The target is a bacterial MoaD/ThiS family protein.

Target sequence: MLVIKLNVQLFGILADHLPEGEKGKTILEFEDTLTFKELTKKLGIRRRVNFAVNGEHDLDDTHVLNDGDEVLVFSTVSGG

Starting nanobody (VHH), numbered sequentially along the chain: QVQLVESGGGLVQAGGSLRLSCAASGFTFPIEITGWYRQAPGKQRELVAAISSGGITNYADFVKGRFTISRGNAKNTVYLQMNSLSVEDTAVYYCATLAIDYESGEGEFYWGQGTQVTVSS

In silico complex, binder last:
């Protein structure tokens, strides 16, 4: 059984997508690895967002998230 | 006006060391991540190292303990100490930042112009 823990921070209004968490920051647990795209679906995020994993940006939303990853999720500037 | 100014690049012999600096100014939002990326001719740009506002660091696997990213005392400057350099480290090194407005949640990426690092054997 694989359980991964993600340190997720959602900024601004995106924080409303967390079921529980202090100011948009929480640890989320999943039974399997998942991509960023799958994470957004599980959280019900339908707006355009961008992200960074462990300080790396310029990643495709098919990037696979691993146990212990720090994931920042934020809005793009209007029109993006 | 946002600026990222890289410095410290140059020519060095294999086994040598260089210290790159990235000075940030003009940002209106807090900087959450500063990273160093590199790009050799004909290759894709790749992450070298990143440091978060809280001091958490991340290194690409190829670094293998040879490089250290750190933040300066003034906190507007980030350094990359590069030791044990080899010819494969030859590339243009770019500083990049992610700045995020905590209230709106809007984030912006900024890139410097790059500094050349050339390692001769």
């Amino acid at each position: 059984m694989l359980v991964i823990k993600l340190n997720v921070q959602l900024f601004g209004i995106l924080a409303d997508h967390l079921p529980e968490g202090e100011k948009g920051k929480t640890i989320l647990e999943f039974e399997d690895t998942l991509t960023f795209k799958e994470l957004t679906k599980k959280l019900g995020i339908r707006r355009r967002v961008n992200f960074a994993v462990n300080g790396e940006h310029d990643l495709d939303d098919t990037h696979v998230l691993n146990d212990g990853d720090e994931v920042l999720v934020f809005s793009t500037v209007s029109g993006g | 006006q946002v600026q990222l100014v890289e410095s410290g690049g140059g020519l060095v012999q294999a086994g040598g060391s260089l210290r790159l600096s990235c000075a940030a100014s003009g940002f209106t939002f807090p900087i959450e991540i500063t990273g160093w990326y590199r790009q050799a001719p004909g290759k894709q740009r790749e992450l070298v190292a990143a440091i978060s506002s809280g001091g958490i660091t991340n290194y690409a696997d190829f670094v293998k303990g040879r490089f250290t990213i750190s933040r300066g005392n003034a906190k507007n400057t980030v350094y990359l100490q590069m030791n044990s350099l080899s010819v494969e480290d030859t590339a243009v090194y770019y500083c990049a930042t992610l700045a995020i407005d905590y209230e709106s949640g809007e984030g912006e990426f900024y890139w410097g112009q790059g500094t050349q690092v050339t390692v001769s054997s």

All the structures and binding outcomes described here were computed, and none was measured.

## Design 1: A50Y

The first replacement, A50Y, put a tyrosine in the binder's CDR2, where alanine had rested against the target's G55. Placed in the starting nanobody, it shifted predicted binding unfavorably. The variant had no reliable docked arrangement, but a plausible reading is that a spot so near the target's backbone had little room for a ring. The start remained the running best.

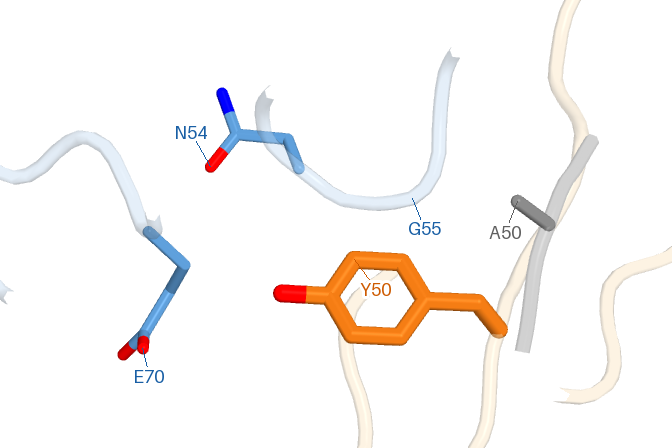
A50Y near target N54, G55 and E70, with the old side chain in gray, the new one in orange and the target's residues in blue. These views use one predicted model apiece and draw its polar contacts as dashes; some don't hold up in repeat predictions, and the text doesn't count them.

## Design 2: F109W

In CDR3, F109 lay against the target's H57 and F74. Following F109W, the modelled complex was more stable. The tryptophan kept H57 but gave up F74, while the binder's framework residue Y37 traded a hydrogen bond to target H57 for one to the backbone of G55. The larger ring may have helped by subtly reseating this part of the interface. F109W was carried forward.

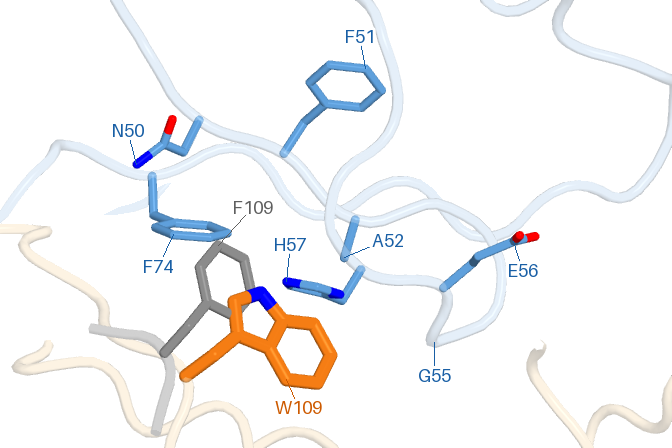
F109W with target residues including G55, E56, H57 and F74.

## Design 3: E106Y

E106Y replaced a CDR3 glutamate that touched the target's V77. The computed result was tighter binding. The tyrosine lay along T76, V77 and S78 in a target loop, suggesting that a flat ring covered this stretch better than a flexible, charged chain. E106Y joined the running best.

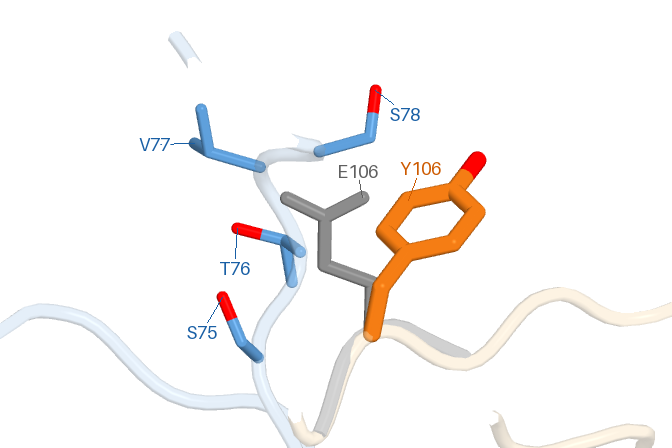
E106Y beside the target's S75, T76, V77 and S78.

## Design 4: W109M

W109M exchanged the CDR3 tryptophan on target H57 for a flexible methionine. Its predicted effect was about neutral. Methionine reached both H57 and F74, while the binder's Y37 rearranged its contacts and its E32 lost touch with target F11. These changes may have cancelled out, and an aromatic ring was apparently not essential here. The running best kept W109.

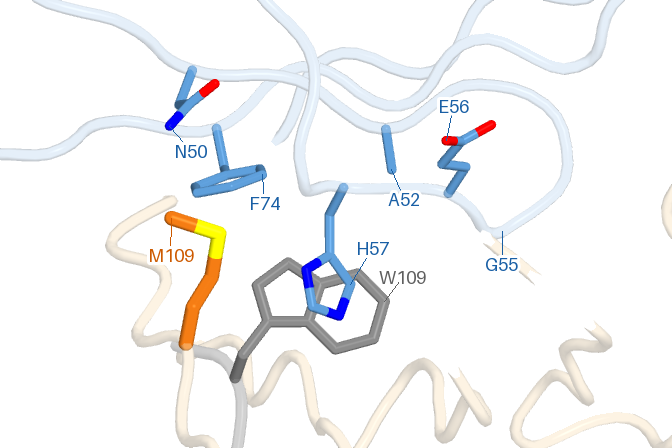
W109M with the target's E56, H57 and F74 among its neighbors.

## Design 5: G105E

G105 in CDR3 made a backbone-to-backbone hydrogen bond with the target's S75. Applied to this binder, G105E yielded looser predicted binding. Yet the bond survived, and the glutamate added contacts with target F11 and L14, a hydrogen bond to the backbone of I13 and a salt bridge with R47. Those gains do not explain the result. Perhaps the loop needed a backbone shape that glycine adopts most easily.

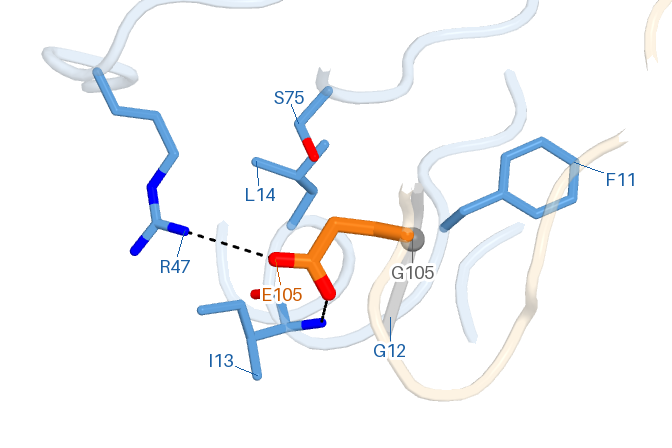
G105E among target residues F11, I13, L14, R47 and S75.

## Design 6: G107K

G107K put a lysine at the other CDR3 glycine whose backbone bonded to that of target S75. In the running best, it moved predicted binding sharply in the unfavorable direction. No dependable pose emerged. Backbone pairing brings two chains very close, so a long side chain may have crowded the target or distorted the loop.

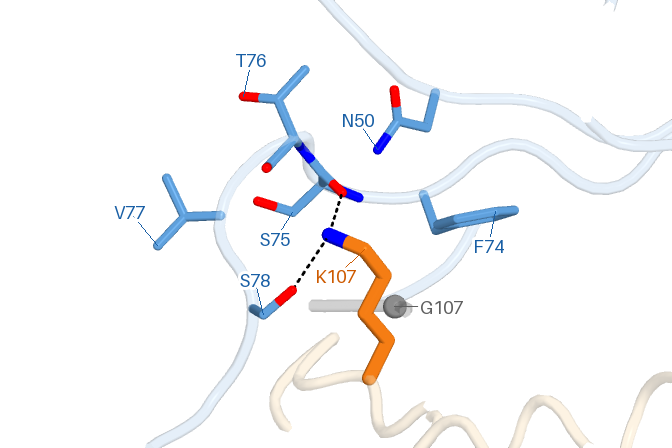
G107K near the target's N50 and the stretch from F74 to S78.

## Design 7: I100L

I100 in CDR3 sat against two target phenylalanines, F11 and F74. After I100L, the complex was predicted to be far less stable. Leucine touched the same rings, and the binder even gained contacts through Y37 and A50, so the contacts offer no clear cause. Isoleucine branches next to the backbone and leucine one carbon farther out, a difference that could have affected the fit or the shape of the loop.

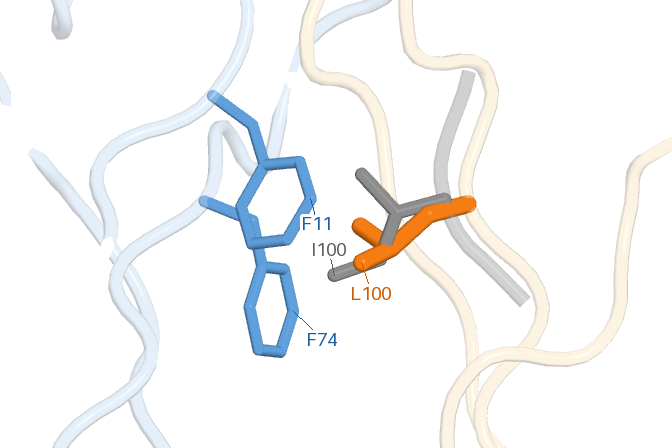
I100L with the target's F11 and F74.

## Design 8: G107R

G107R placed arginine at the CDR3 glycine paired with the backbone of target S75. Binding was computed to be much weaker. As with lysine, the binder could not be placed with confidence. Both residues are long and positive, so these designs could not distinguish the cost of bulk or charge from that of losing glycine's flexibility.

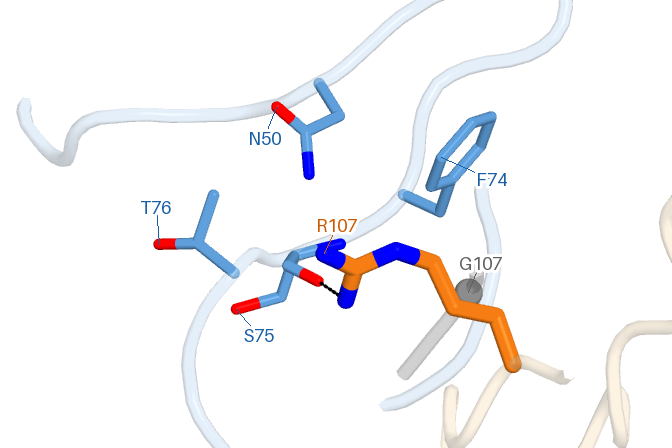
G107R beside target N50, F74, S75 and T76.

## Design 9: G105N

G105N introduced a neutral asparagine at the other CDR3 backbone partner of target S75. The prediction was strongly unfavorable. Asparagine preserved the hydrogen bond and touched target F11 and L14, so again the contacts did not account for the loss. With both a charged and a neutral replacement falling behind, the likelier explanation is a need for glycine itself.

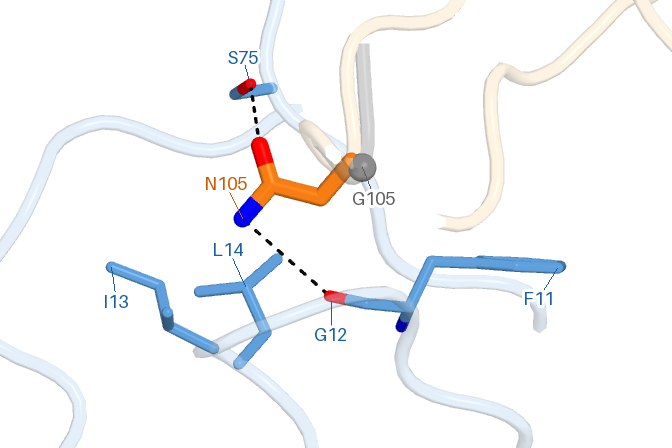
G105N near the target's F11, L14 and S75.

## Design 10: L98Y

L98 in CDR3 leaned on the target's F74. Applying L98Y gave a nanobody expected to bind far more loosely. There was no trustworthy pose to inspect, but tyrosine is longer and more rigid than leucine and carries a polar tip, any of which could have spoiled a snug hydrophobic contact.

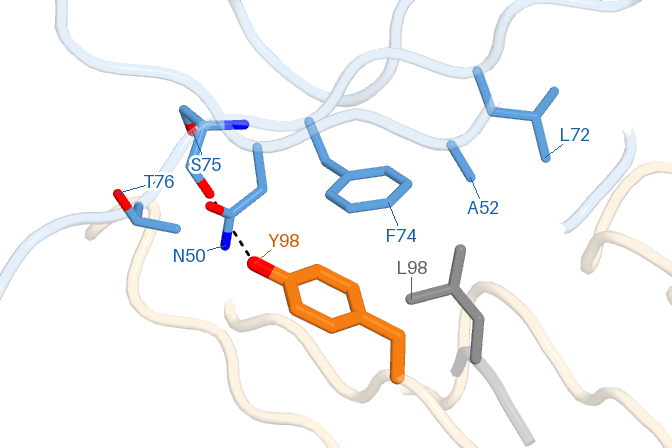
L98Y with target residues including A52, L72 and F74.

## Design 11: Y102D

Y102D replaced a CDR3 tyrosine that touched target F11 and shared a backbone hydrogen bond with G12. Introduced into the running best, it caused a large unfavorable shift in modelled binding, and the binder's placement became uncertain. A short, negative aspartate probably could not cover F11, and would be costly to strip of water beside that nonpolar ring.

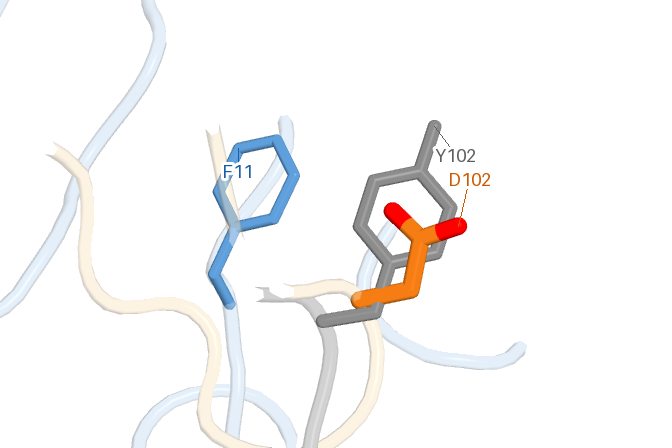
Y102D, laid onto the earlier design's pose, next to target F11.

## Design 12: I33W

In CDR1, I33 contacted the target's G55 and L72. Following I33W, the predicted complex was more stable. Tryptophan left L72 and spread across N54, G55 and E70. Elsewhere, the binder's Y37 and Y102 gained hydrogen bonds to the backbones of target H57 and K23, respectively, and its W109 reached target E56. The broad ring may have filled out this patch while helping the rest of the binder settle. I33W was carried forward.

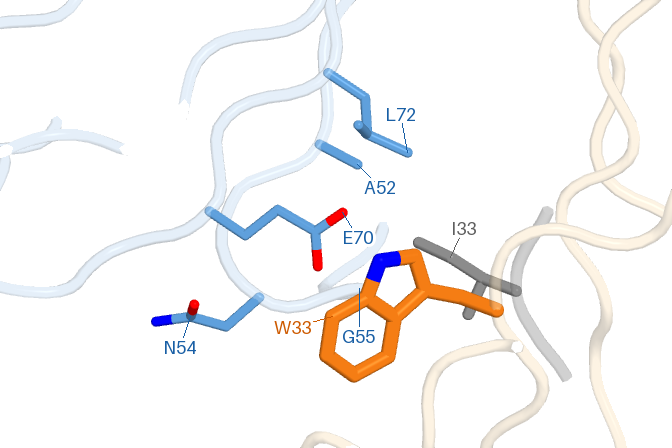
I33W among the target's N54, G55, E70 and L72.

## Design 13: W109E

W109E put glutamate in place of the CDR3 ring that now lay on target E56 and H57. The calculation gave much weaker binding, with no convincing docked structure. The replacement removed the nonpolar bulk shared by phenylalanine, tryptophan and methionine, and its negative charge may also have been repelled by E56.

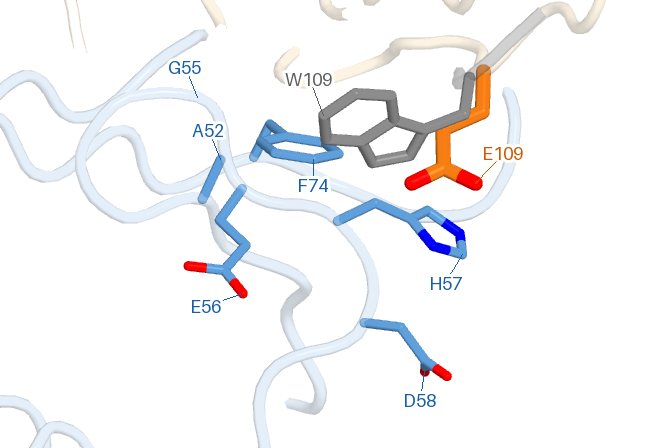
W109E, overlaid on the earlier design's pose, near target E56, H57, D58 and F74.

## Design 14: I100V

I100V shortened the CDR3 isoleucine, which by now touched target L72 as well as F11 and F74. It had essentially no effect on predicted binding. Valine held both rings but lost L72, and the binder's I56 picked up target E70. Since valine shares isoleucine's early branch and leucine does not, shape seemed to matter more than size here. I100 stayed in the running best.

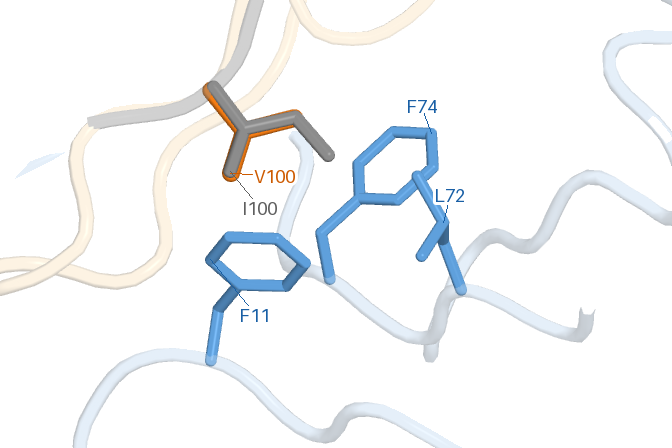
I100V with the target's F11, L72 and F74.

## Design 15: N58I

The binder's N58, in CDR2, rested on target N54 and hydrogen-bonded to its backbone. N58I yielded a looser binder in the prediction. Isoleucine still touched N54, and binder I56 met target E70, but the hydrogen bond was gone. A hydrocarbon side chain cannot supply that bond, which probably explains the decline.

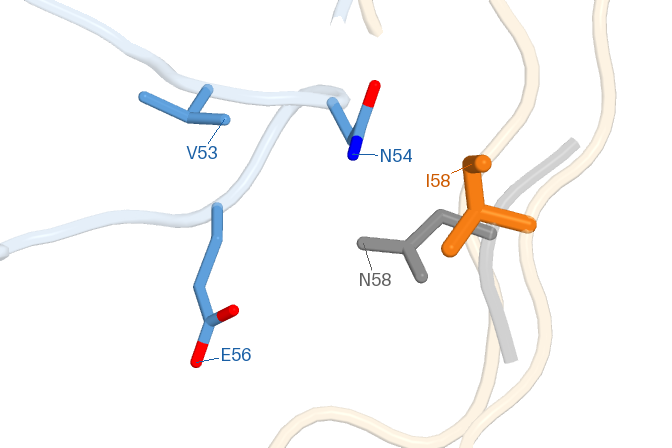
N58I beside target V53, N54 and E56.

## Design 16: Y106E

Y106E restored the original CDR3 glutamate where tyrosine had covered target T76, V77 and S78. Placed in the running best, it left predicted binding about where it was. Glutamate touched only V77, binder Y102 lost its backbone bond to target G12, and binder I56 gained target E70. Tyrosine's earlier advantage may have mattered less with W33 present, although the contacts do not establish why. Y106 was retained.

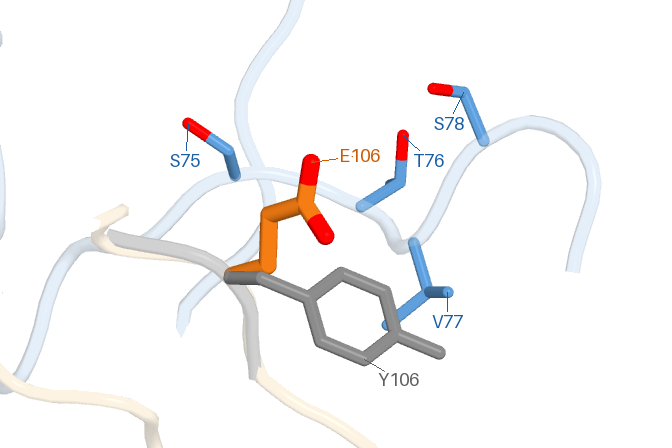
Y106E along the target's S75 to S78.

## Design 17: W33T

W33 in CDR1 spanned the target's N54, G55 and E70. Following W33T, the modelled complex was much less stable. Threonine reached only G55, and binder Y102 lost its hydrogen bond to target K23. A new contact between binder I56 and target E70 apparently could not compensate. Together with I33W, this suggested that broad coverage was what this position rewarded.

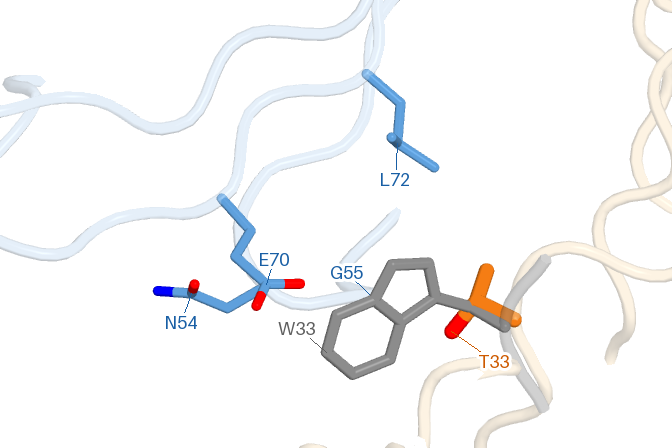
W33T with target N54, G55, E70 and L72.

## Design 18: S52Y

S52Y enlarged a CDR2 serine that had no consistent contact with the target. Computed binding was far weaker, and no pose could be assigned reliably. As at nearby position 50, there may simply have been too little space for tyrosine, though a disturbed CDR2 loop is also possible.

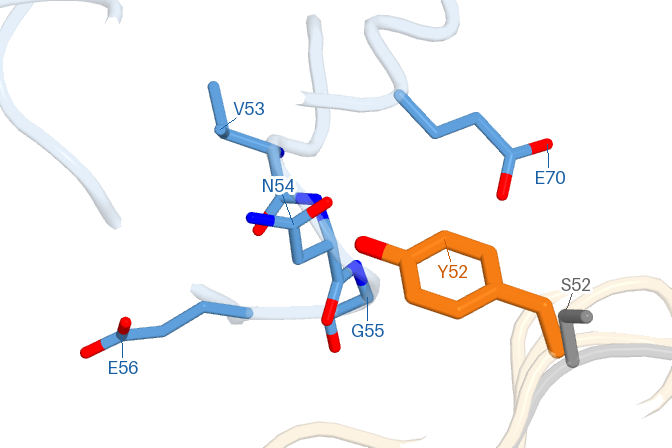
S52Y, laid onto the earlier design's pose, near target N54, G55, E56 and E70.

## Design 19: Y102W

Y102 in CDR3 now touched target F11 and K23 and hydrogen-bonded to the backbones of G12 and K23. Y102W yielded a binder predicted to be roughly equivalent to the running best. Tryptophan kept all of these except the hydrogen bond to K23. Set beside the aspartate result, this pointed to a large aromatic surface as the main requirement. The running best kept Y102.

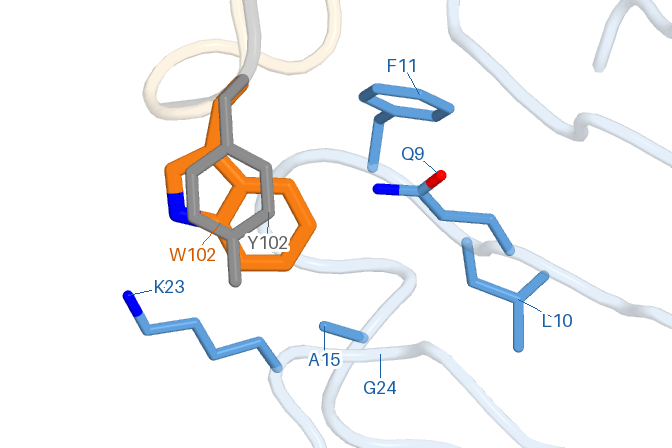
Y102W with target residues including Q9, F11, K23 and G24.

## The overall best

Design 12 finished as the overall best, carrying I33W, E106Y and F109W. Its predicted binding was far better than that of the start, and its modelled interface was of moderate confidence.

Final sequence: QVQLVESGGGLVQAGGSLRLSCAASGFTFPIEWTGWYRQAPGKQRELVAAISSGGITNYADFVKGRFTISRGNAKNTVYLQMNSLSVEDTAVYYCATLAIDYESGYGEWYWGQGTQVTVSS

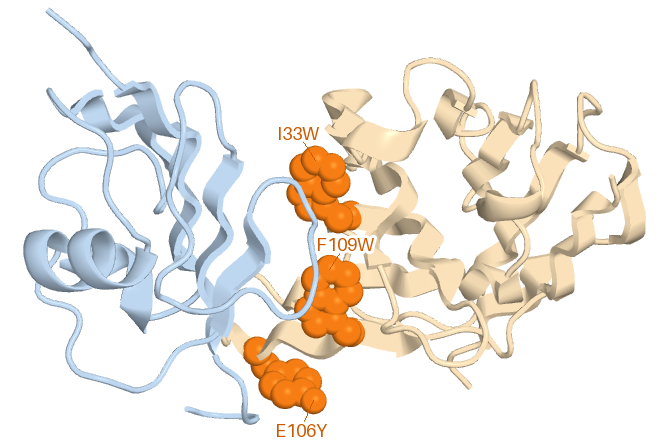
The whole final complex, with the target in pale blue, the binder in pale orange and the side chains that differ from the start as orange spheres.

## What this target wants from a binder

The predictions favor a CDR3 that covers the target's F11, L72 and F74 with well-fitted nonpolar side chains: leucine at binder position 98, isoleucine or valine at 100, and tyrosine or tryptophan at 102. They favor glycine at 105 and 107, where the loop pairs with the backbone of target S75. Between those glycines, tyrosine at 106 was a useful but context-dependent addition.

Along the target's N54 to H57, the predictions favor tryptophan at binder position 33, tryptophan or methionine at 109, and a hydrogen-bonding asparagine at 58. The framework's Y37, L47 and W111 also met this stretch, but were never varied.

The replacements to avoid, by the same predictions, are tyrosine at 50, 52 or 98, acidic residues at 102 or 109, threonine at 33, isoleucine at 58, leucine at 100, and the loss of either glycine. Extra contacts were no guarantee of tighter predicted binding, and in CDR3 the shape of a residue appeared to count for more than how much of the target it touched.